The nanobody covered a surface of the ethyl tert-butyl ether degradation protein EthD from Novosphingobium, centred on a helix where methionine and leucine lay beside two glycines, a glutamate and a glutamine. All structures and outcomes here came from computational prediction and assessment of the interface, not from measurement.

Target sequence: MVKMRMIALTTPKPGREQEFHDWYNNCHLPELVNQFGFTQASRWELVAKLMGSDTNPYLAIYEWEAEDPMAFLGQMGEAAQSGKLTQSDAQDFGTCYTAVFQALGEPVLPS

Starting nanobody: DVQLQASGGGSVQAGGSLRLSCVASQNVFRNGLAGWYRQVPGSQRERVALISARGTDYAGSVEGRFTISRDNAKNSIYLQMNNLKPEDSAVYYCRAFTFRGYWGQGTQVTVSS

Co-folded model of the target and the binder:
Amino acid sequence: MVKMRMIALTTPKPGREQEFHDWYNNCHLPELVNQFGFTQASRWELVAKLMGSDTNPYLAIYEWEAEDPMAFLGQMGEAAQSGKLTQSDAQDFGTCYTAVFQALGEPVLPS
Amino acid sequence: DVQLQASGGGSVQAGGSLRLSCVASQNVFRNGLAGWYRQVPGSQRERVALISARGTDYAGSVEGRFTISRDNAKNSIYLQMNNLKPEDSAVYYCRAFTFRGYWGQGTQVTVSS
């Protein structure tokens, strides 16, 4: 089993932040978790950028384990196309960043 | 917007080979998830091959016969199809997974007995 993470860095459209959060919390996150086989998902708000390019104010992290990460990605893409997800236009899709990562090793713990 | 253009289809005898090409209007294939799908009339599109930053994946019916590849300098992915069978006849579509799942126009592959 390979430990997997998907991150989504997102920005609401101007003036639609509450609509964006309501959709994300009540529809988007639960639907993805329940339909795509993630074991859990969580949302995070930007506190500070410490280095690098500008980034989005909101982060979602989806977690799971897969025997075959590539097969899972194919299934996820097909599930998203099925039209079973509640849509919203409150997110600025022009500035979002979503990517999938797999673990390189075990977590490093304090000594 | 991203536009994808698939080409390279045609007619071939069973056992033959074809190479499909898909050119993107933007650099969407570098480190991205992309692939080839196929569809016969009356059926859903089926996944044939995927490529990502870390590897490839193939449908069981084409494994060992088809190879997906990527050329980032040409904003292109390819599907090399060897040892073609009549059941491989379909319209082939390329896809870039930029969330909304943009599709190229299809290219017809016809394999004769």

Numbering ran sequentially along each chain, not by an antibody scheme. Each step introduced mutations into the template, the best nanobody so far.

Step 1 combined S52L, G55D and D57N in CDR2 and was predicted to be severely damaging. In the template, S52 and D57 rested against target M70, G55 grazed it, and D57 lay near the like charge of target D68. Although D57N removed that charge, the variant could not be placed reliably, and no single mutation could be blamed.

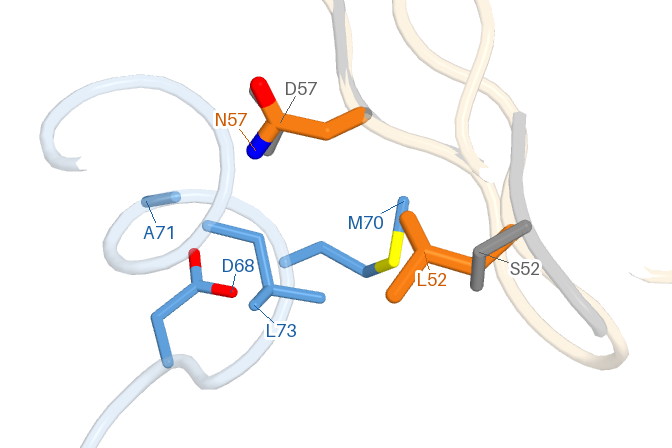
D57N and S52L are laid onto the earlier pose near target D68 and M70, with old side chains gray, new ones orange and target residues blue. Throughout, dashed lines are the polar contacts of just the one model drawn; the description keeps to bonds found in a majority of the models.

Step 2, S52Y alone, came out far behind in the prediction. Replacing the small serine beside target M70 with an aromatic ring left no dependable binding mode, suggesting that there was little room at this position.

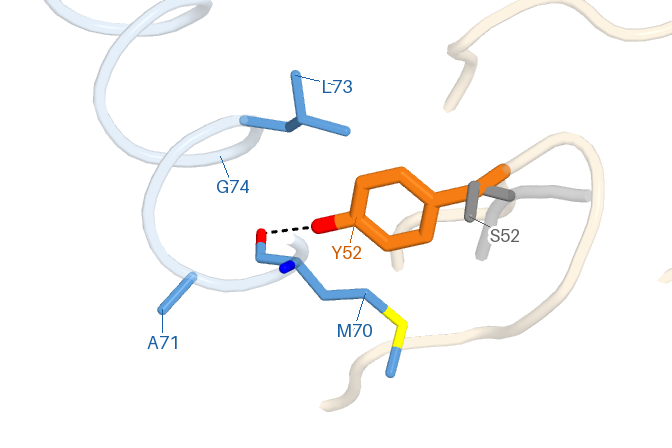
S52Y is shown with target M70, A71, L73 and G74.

Step 3 paired S52R with R95E in CDR3 and was far inferior by the score. Binder R95 had hydrogen-bonded to target Q81 and the backbone of G77. Its charge was reversed while a long side chain was added beside target M70, and either change might explain why no convincing complex emerged.

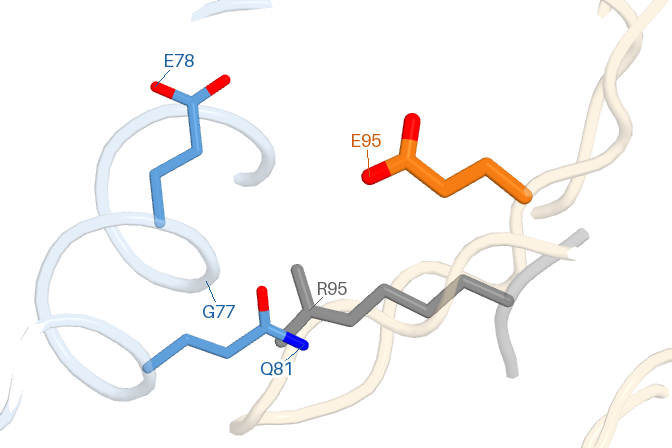
R95E is shown with target G77, E78 and Q81.

In step 4, D57P and F99L were predicted to be highly damaging. Binder D57 had touched target M70, and F99 in CDR3 had leaned on target T98. Proline restricts the backbone and leucine offers less surface than phenylalanine, but the placement was too uncertain to show what mattered.

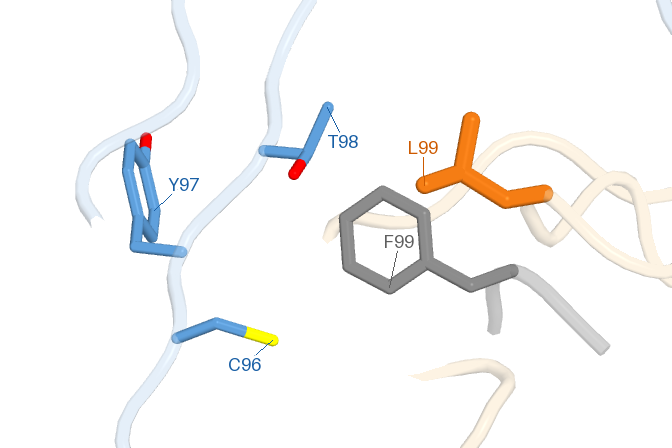
F99L appears beside target C96, Y97 and T98.

Step 5 introduced G55Q and F99W, came out ahead in the prediction, and became the template. Where glycine had only brushed target M70, Q55 lay against it and hydrogen-bonded to target Q102. W99 exchanged the contact with target T98 for a hydrophobic cluster of M6, L32, F36 and M76, a plausible fit for the broad indole ring. Both mutations gained contacts, so the credit could not be divided.

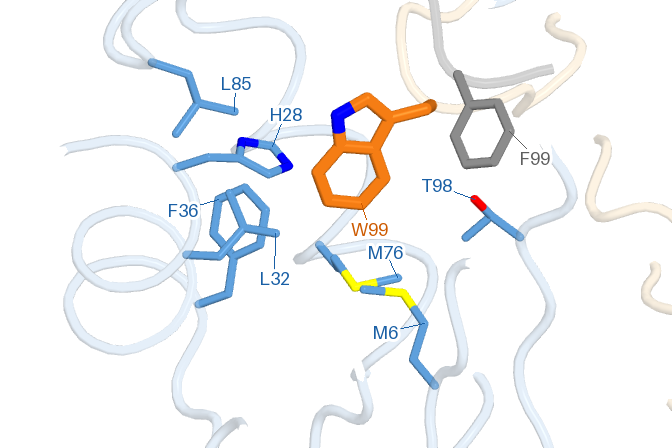
F99W is shown among target residues including M6, L32, F36, M76 and T98.

With S52W and F97L, step 6 fell far behind in the prediction. Binder F97 in CDR3 had covered target G77, where the absence of a side chain lets a ring approach the helix. The variant had no reliable placement, perhaps from losing that ring or from crowding target M70.

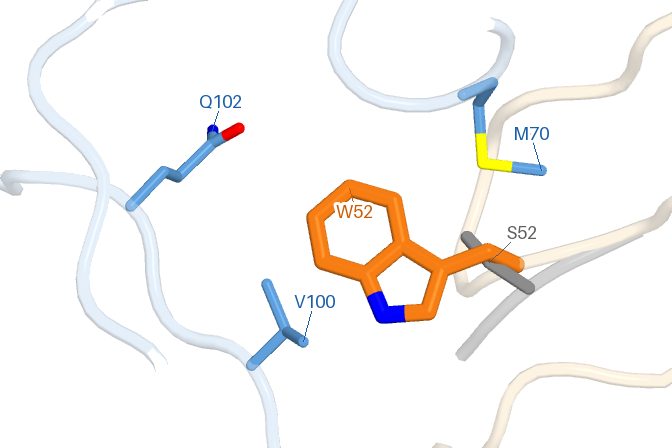
S52W appears with target M70, V100 and Q102.

Step 7, L33A with S52N, was much inferior by the score. L33 in CDR1 had made a hydrophobic contact with target L73, which alanine would probably struggle to reach, while asparagine added bulk beside target M70. No trustworthy complex was available to separate these explanations.

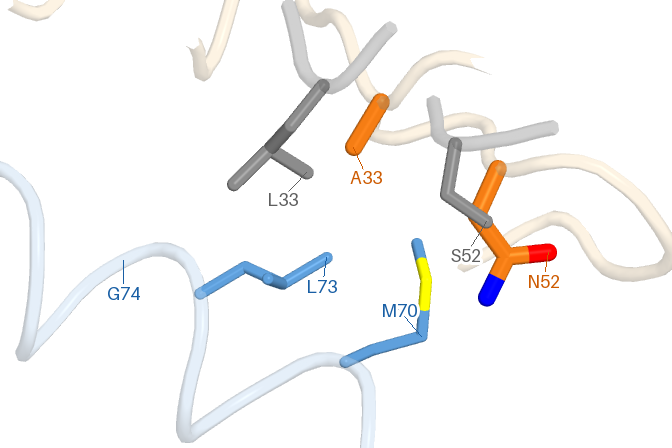
L33A and S52N are shown with target M70, L73 and G74.

Step 8 made the single mutation R95V, which was predicted to be advantageous and was kept. The arginine had hydrogen-bonded to the backbone of target G77 and rested on Q81. Valine made no persistent target contact, and a backbone hydrogen bond from binder R100 to target Q81 also disappeared. The contacts did not explain the gain; possibly confining a long, charged side chain had cost more than its bond returned.

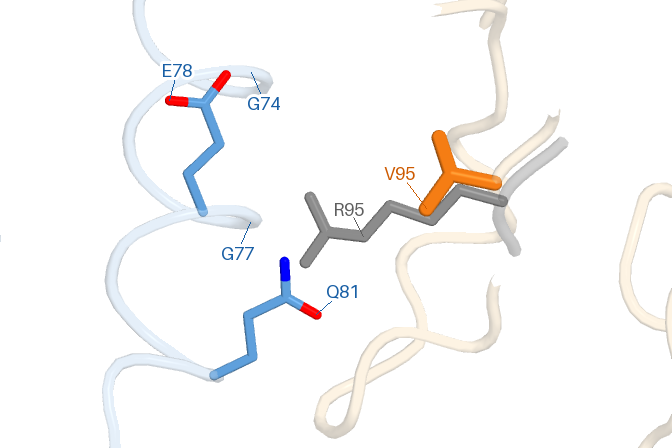
R95V appears with target G74, G77, E78 and Q81.

Step 9, S52P, was predicted to be severely damaging. The serine against target M70 gave way to a variant with no credible docking. Proline is compact, so its constraint on the CDR2 backbone seemed a likelier cause than bulk.

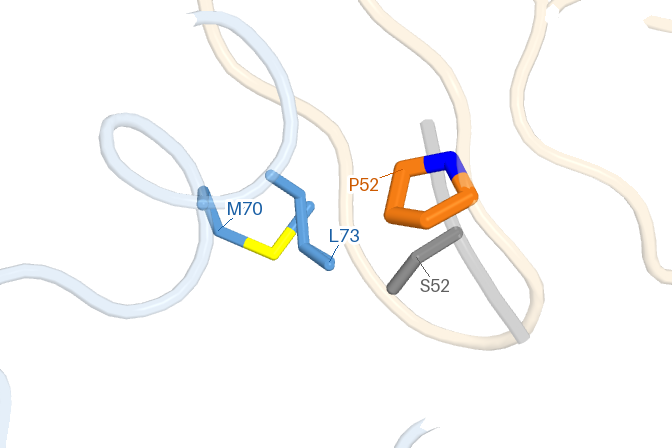
S52P is shown beside target M70 and L73.

Step 10 combined the reversions Q55G and W99F with R100F and came out behind in the prediction. Binder position 55 lost its hydrogen bond to target Q102, and position 99 traded its packing against target M6, L32 and F36 for glancing contacts. In CDR3, F100 met target F93 where arginine had had no steady partner, but this apparently did not compensate.

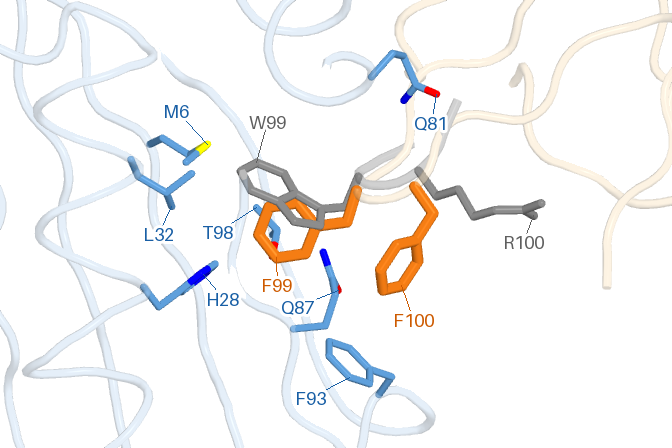
W99F and R100F are shown with target residues including M6, L32 and F93.

L33Y and W99D made step 11 far inferior by the score. Y33 kept the leucine's contact with target L73 and added packing and backbone hydrogen bonds at M70 and G74. However, D99 left the hydrophobic cluster, the nanobody shifted, and Q55 lost its bond to target Q102. A carboxylate suits that cluster poorly, though the larger tyrosine could also have displaced the binder.

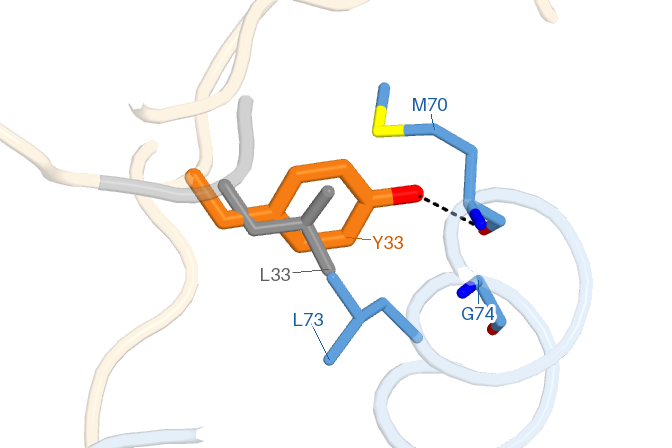
L33Y appears with target M70, L73 and G74.

Step 12, L50P with F97Y, came out far behind in the prediction. In CDR2, P50 pressed against target M70, which leucine had only skimmed, and Y97 covered target G77 as phenylalanine had. Framework Y37 lost its packing against target E78. Proline may have distorted the strand leading into the loop, but its effect was not isolated.

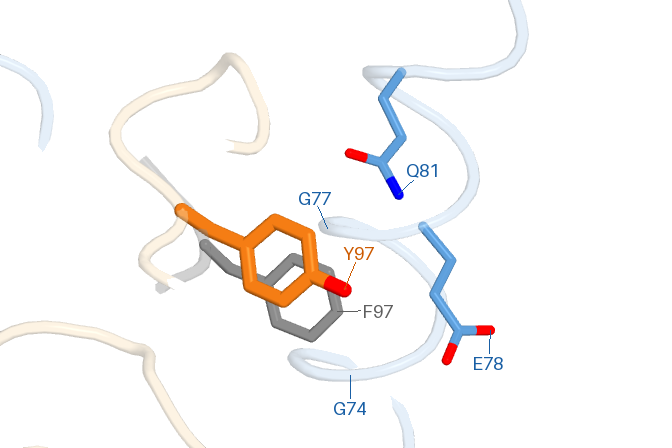
F97Y is shown with target G74, G77, E78 and Q81.

Step 13 brought together S52D, T56I and G101S and was predicted to be damaging. D52 stayed against target M70, I56 lost the threonine's faint contact with it, and position 101 in CDR3 went from grazing target Q81 to a backbone-to-backbone hydrogen bond with G77. The nanobody moved, bringing its L33 to target M70 and its R54 to target Q102. Those gains seemingly did not repay the lost hydrogen bonds from binder Y37 and Q55 to target E78 and Q102, respectively.

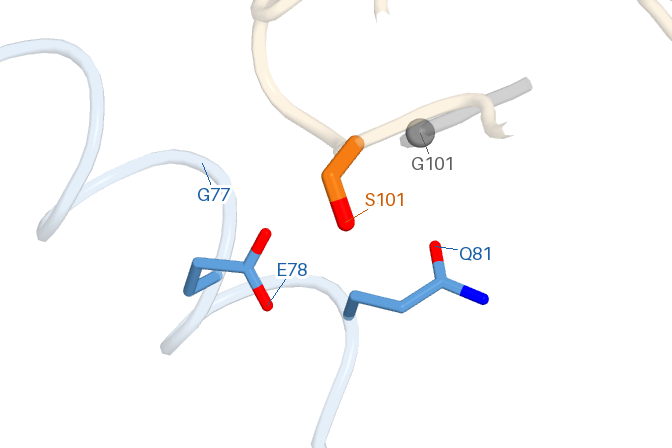
G101S appears beside target G77, E78 and Q81.

In step 14, L33N and S52H were greatly inferior by the score. A polar amide replaced the leucine facing target L73, and a ring replaced the serine facing target M70. Either could have disrupted this nonpolar patch, and the modelled placement was unreliable.

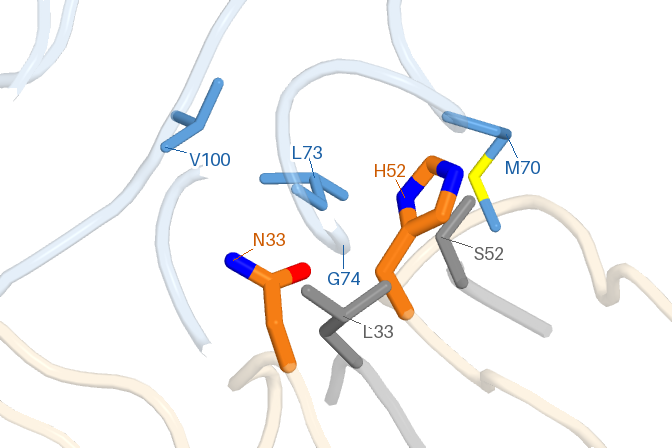
L33N and S52H are shown with target M70, L73, G74 and V100.

Step 15, S52A with F97Y, was superior by the score and became the template. Both positions kept their partners, target M70 and G77, while binder R47 gained packing against target G74 and binder R100 a hydrogen bond to target Q87. Small, nonpolar alanine plausibly suited the methionine, and tyrosine preserved a flat ring over the glycine, but neither was tested alone.

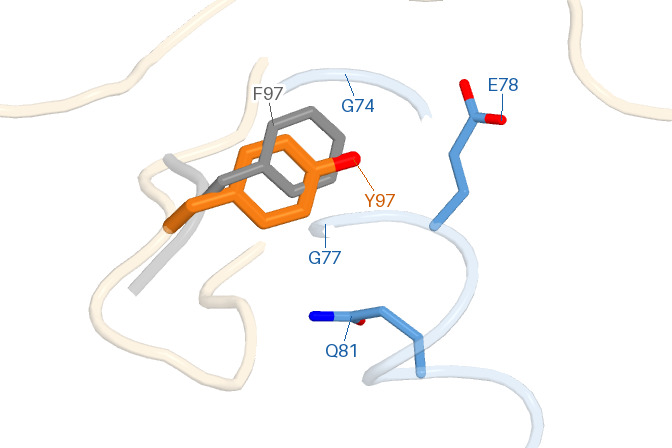
F97Y appears alongside target G74, G77, E78 and Q81.

Step 16 tried A52Q, which was predicted to be highly damaging. Alanine had fitted against target M70, whereas glutamine left the binding mode unresolved. This single mutation again pointed to a tight space.

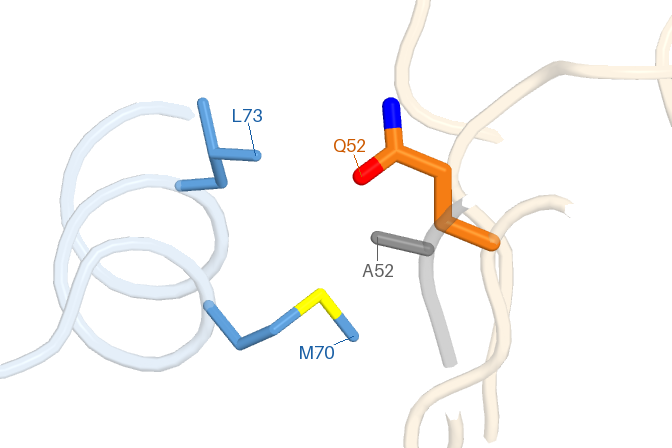
A52Q is shown with target M70 and L73.

With L33W and G101K, step 17 finished far behind in the prediction. W33 spread from target L73 onto G74 and G77, and K101 lay along target Q81, which glycine had hardly reached, and formed a salt bridge with E78. Yet the nanobody shifted, its Y37 losing target E78 and its R47 losing target G74. The new contacts appeared to come at the framework's expense.

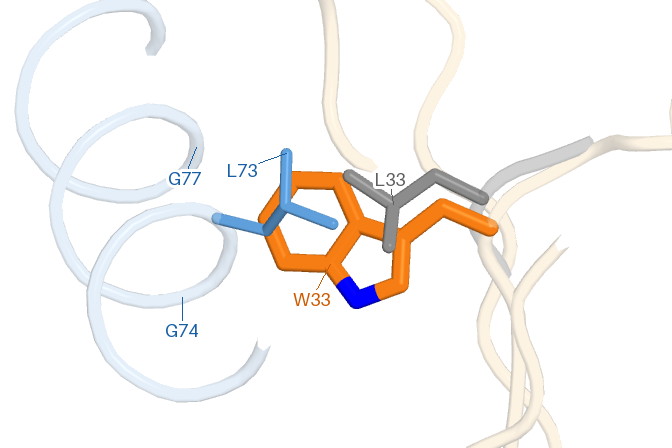
L33W appears with target L73, G74 and G77.

Step 18 combined T56Y, D57Y and R100F, was predicted to be advantageous, and was kept. Y57 lay against target M70 and A71 and removed the negative charge near target D68. Y56, like threonine, only brushed target M70, and F100 gave up the hydrogen bond to target Q87 for light contacts. Position 57 offered the clearest chemical explanation, though the mutations were not separated.

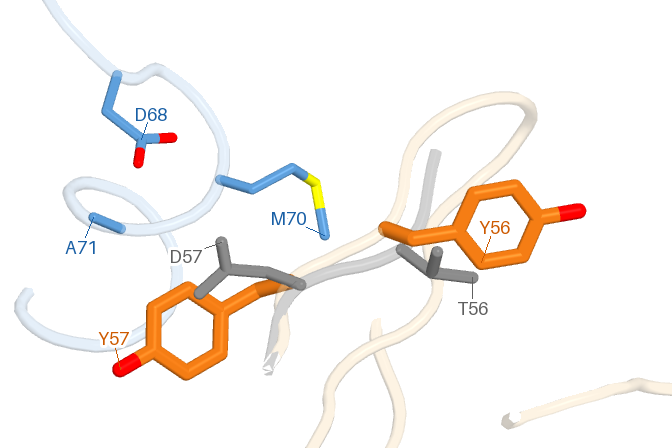
D57Y and T56Y are shown with target D68, M70 and A71.

The best design carried S52A, G55Q, T56Y, D57Y, R95V, F97Y, F99W and R100F. It came out far ahead of the start, with a confidently predicted interface.

Final sequence: DVQLQASGGGSVQAGGSLRLSCVASQNVFRNGLAGWYRQVPGSQRERVALIAARQYYYAGSVEGRFTISRDNAKNSIYLQMNNLKPEDSAVYYCVAYTWFGYWGQGTQVTVSS

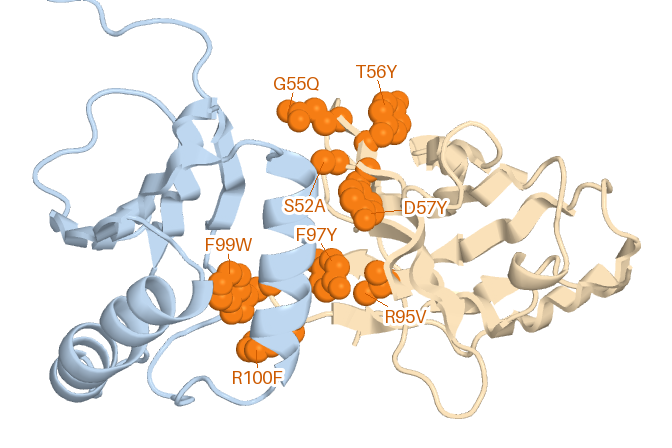
The final complex shows the target in pale blue and the binder in pale orange, with side chains that differ from the start as orange spheres.

Overall, the predictions favored a binder with tryptophan at 99 for the target's M6, L32, F36 and M76, an aromatic ring at 97 over target G77, and leucine at 33 against target L73. Around target M70 they favored a very small residue at 52, glutamine at 55 reaching target Q102, and an uncharged aromatic at 57. Valine was preferred to arginine at binder position 95. The framework supplied polar anchors, with Y37 and R47 holding target E78 and W103 bonding to target Q81. The predictions disfavored bulk or proline at 52 and, on evidence from combined mutations only, proline at 50 or 57, smaller or charged residues at 99, replacement of L33, and new contacts that came with the loss of Y37's hold on target E78.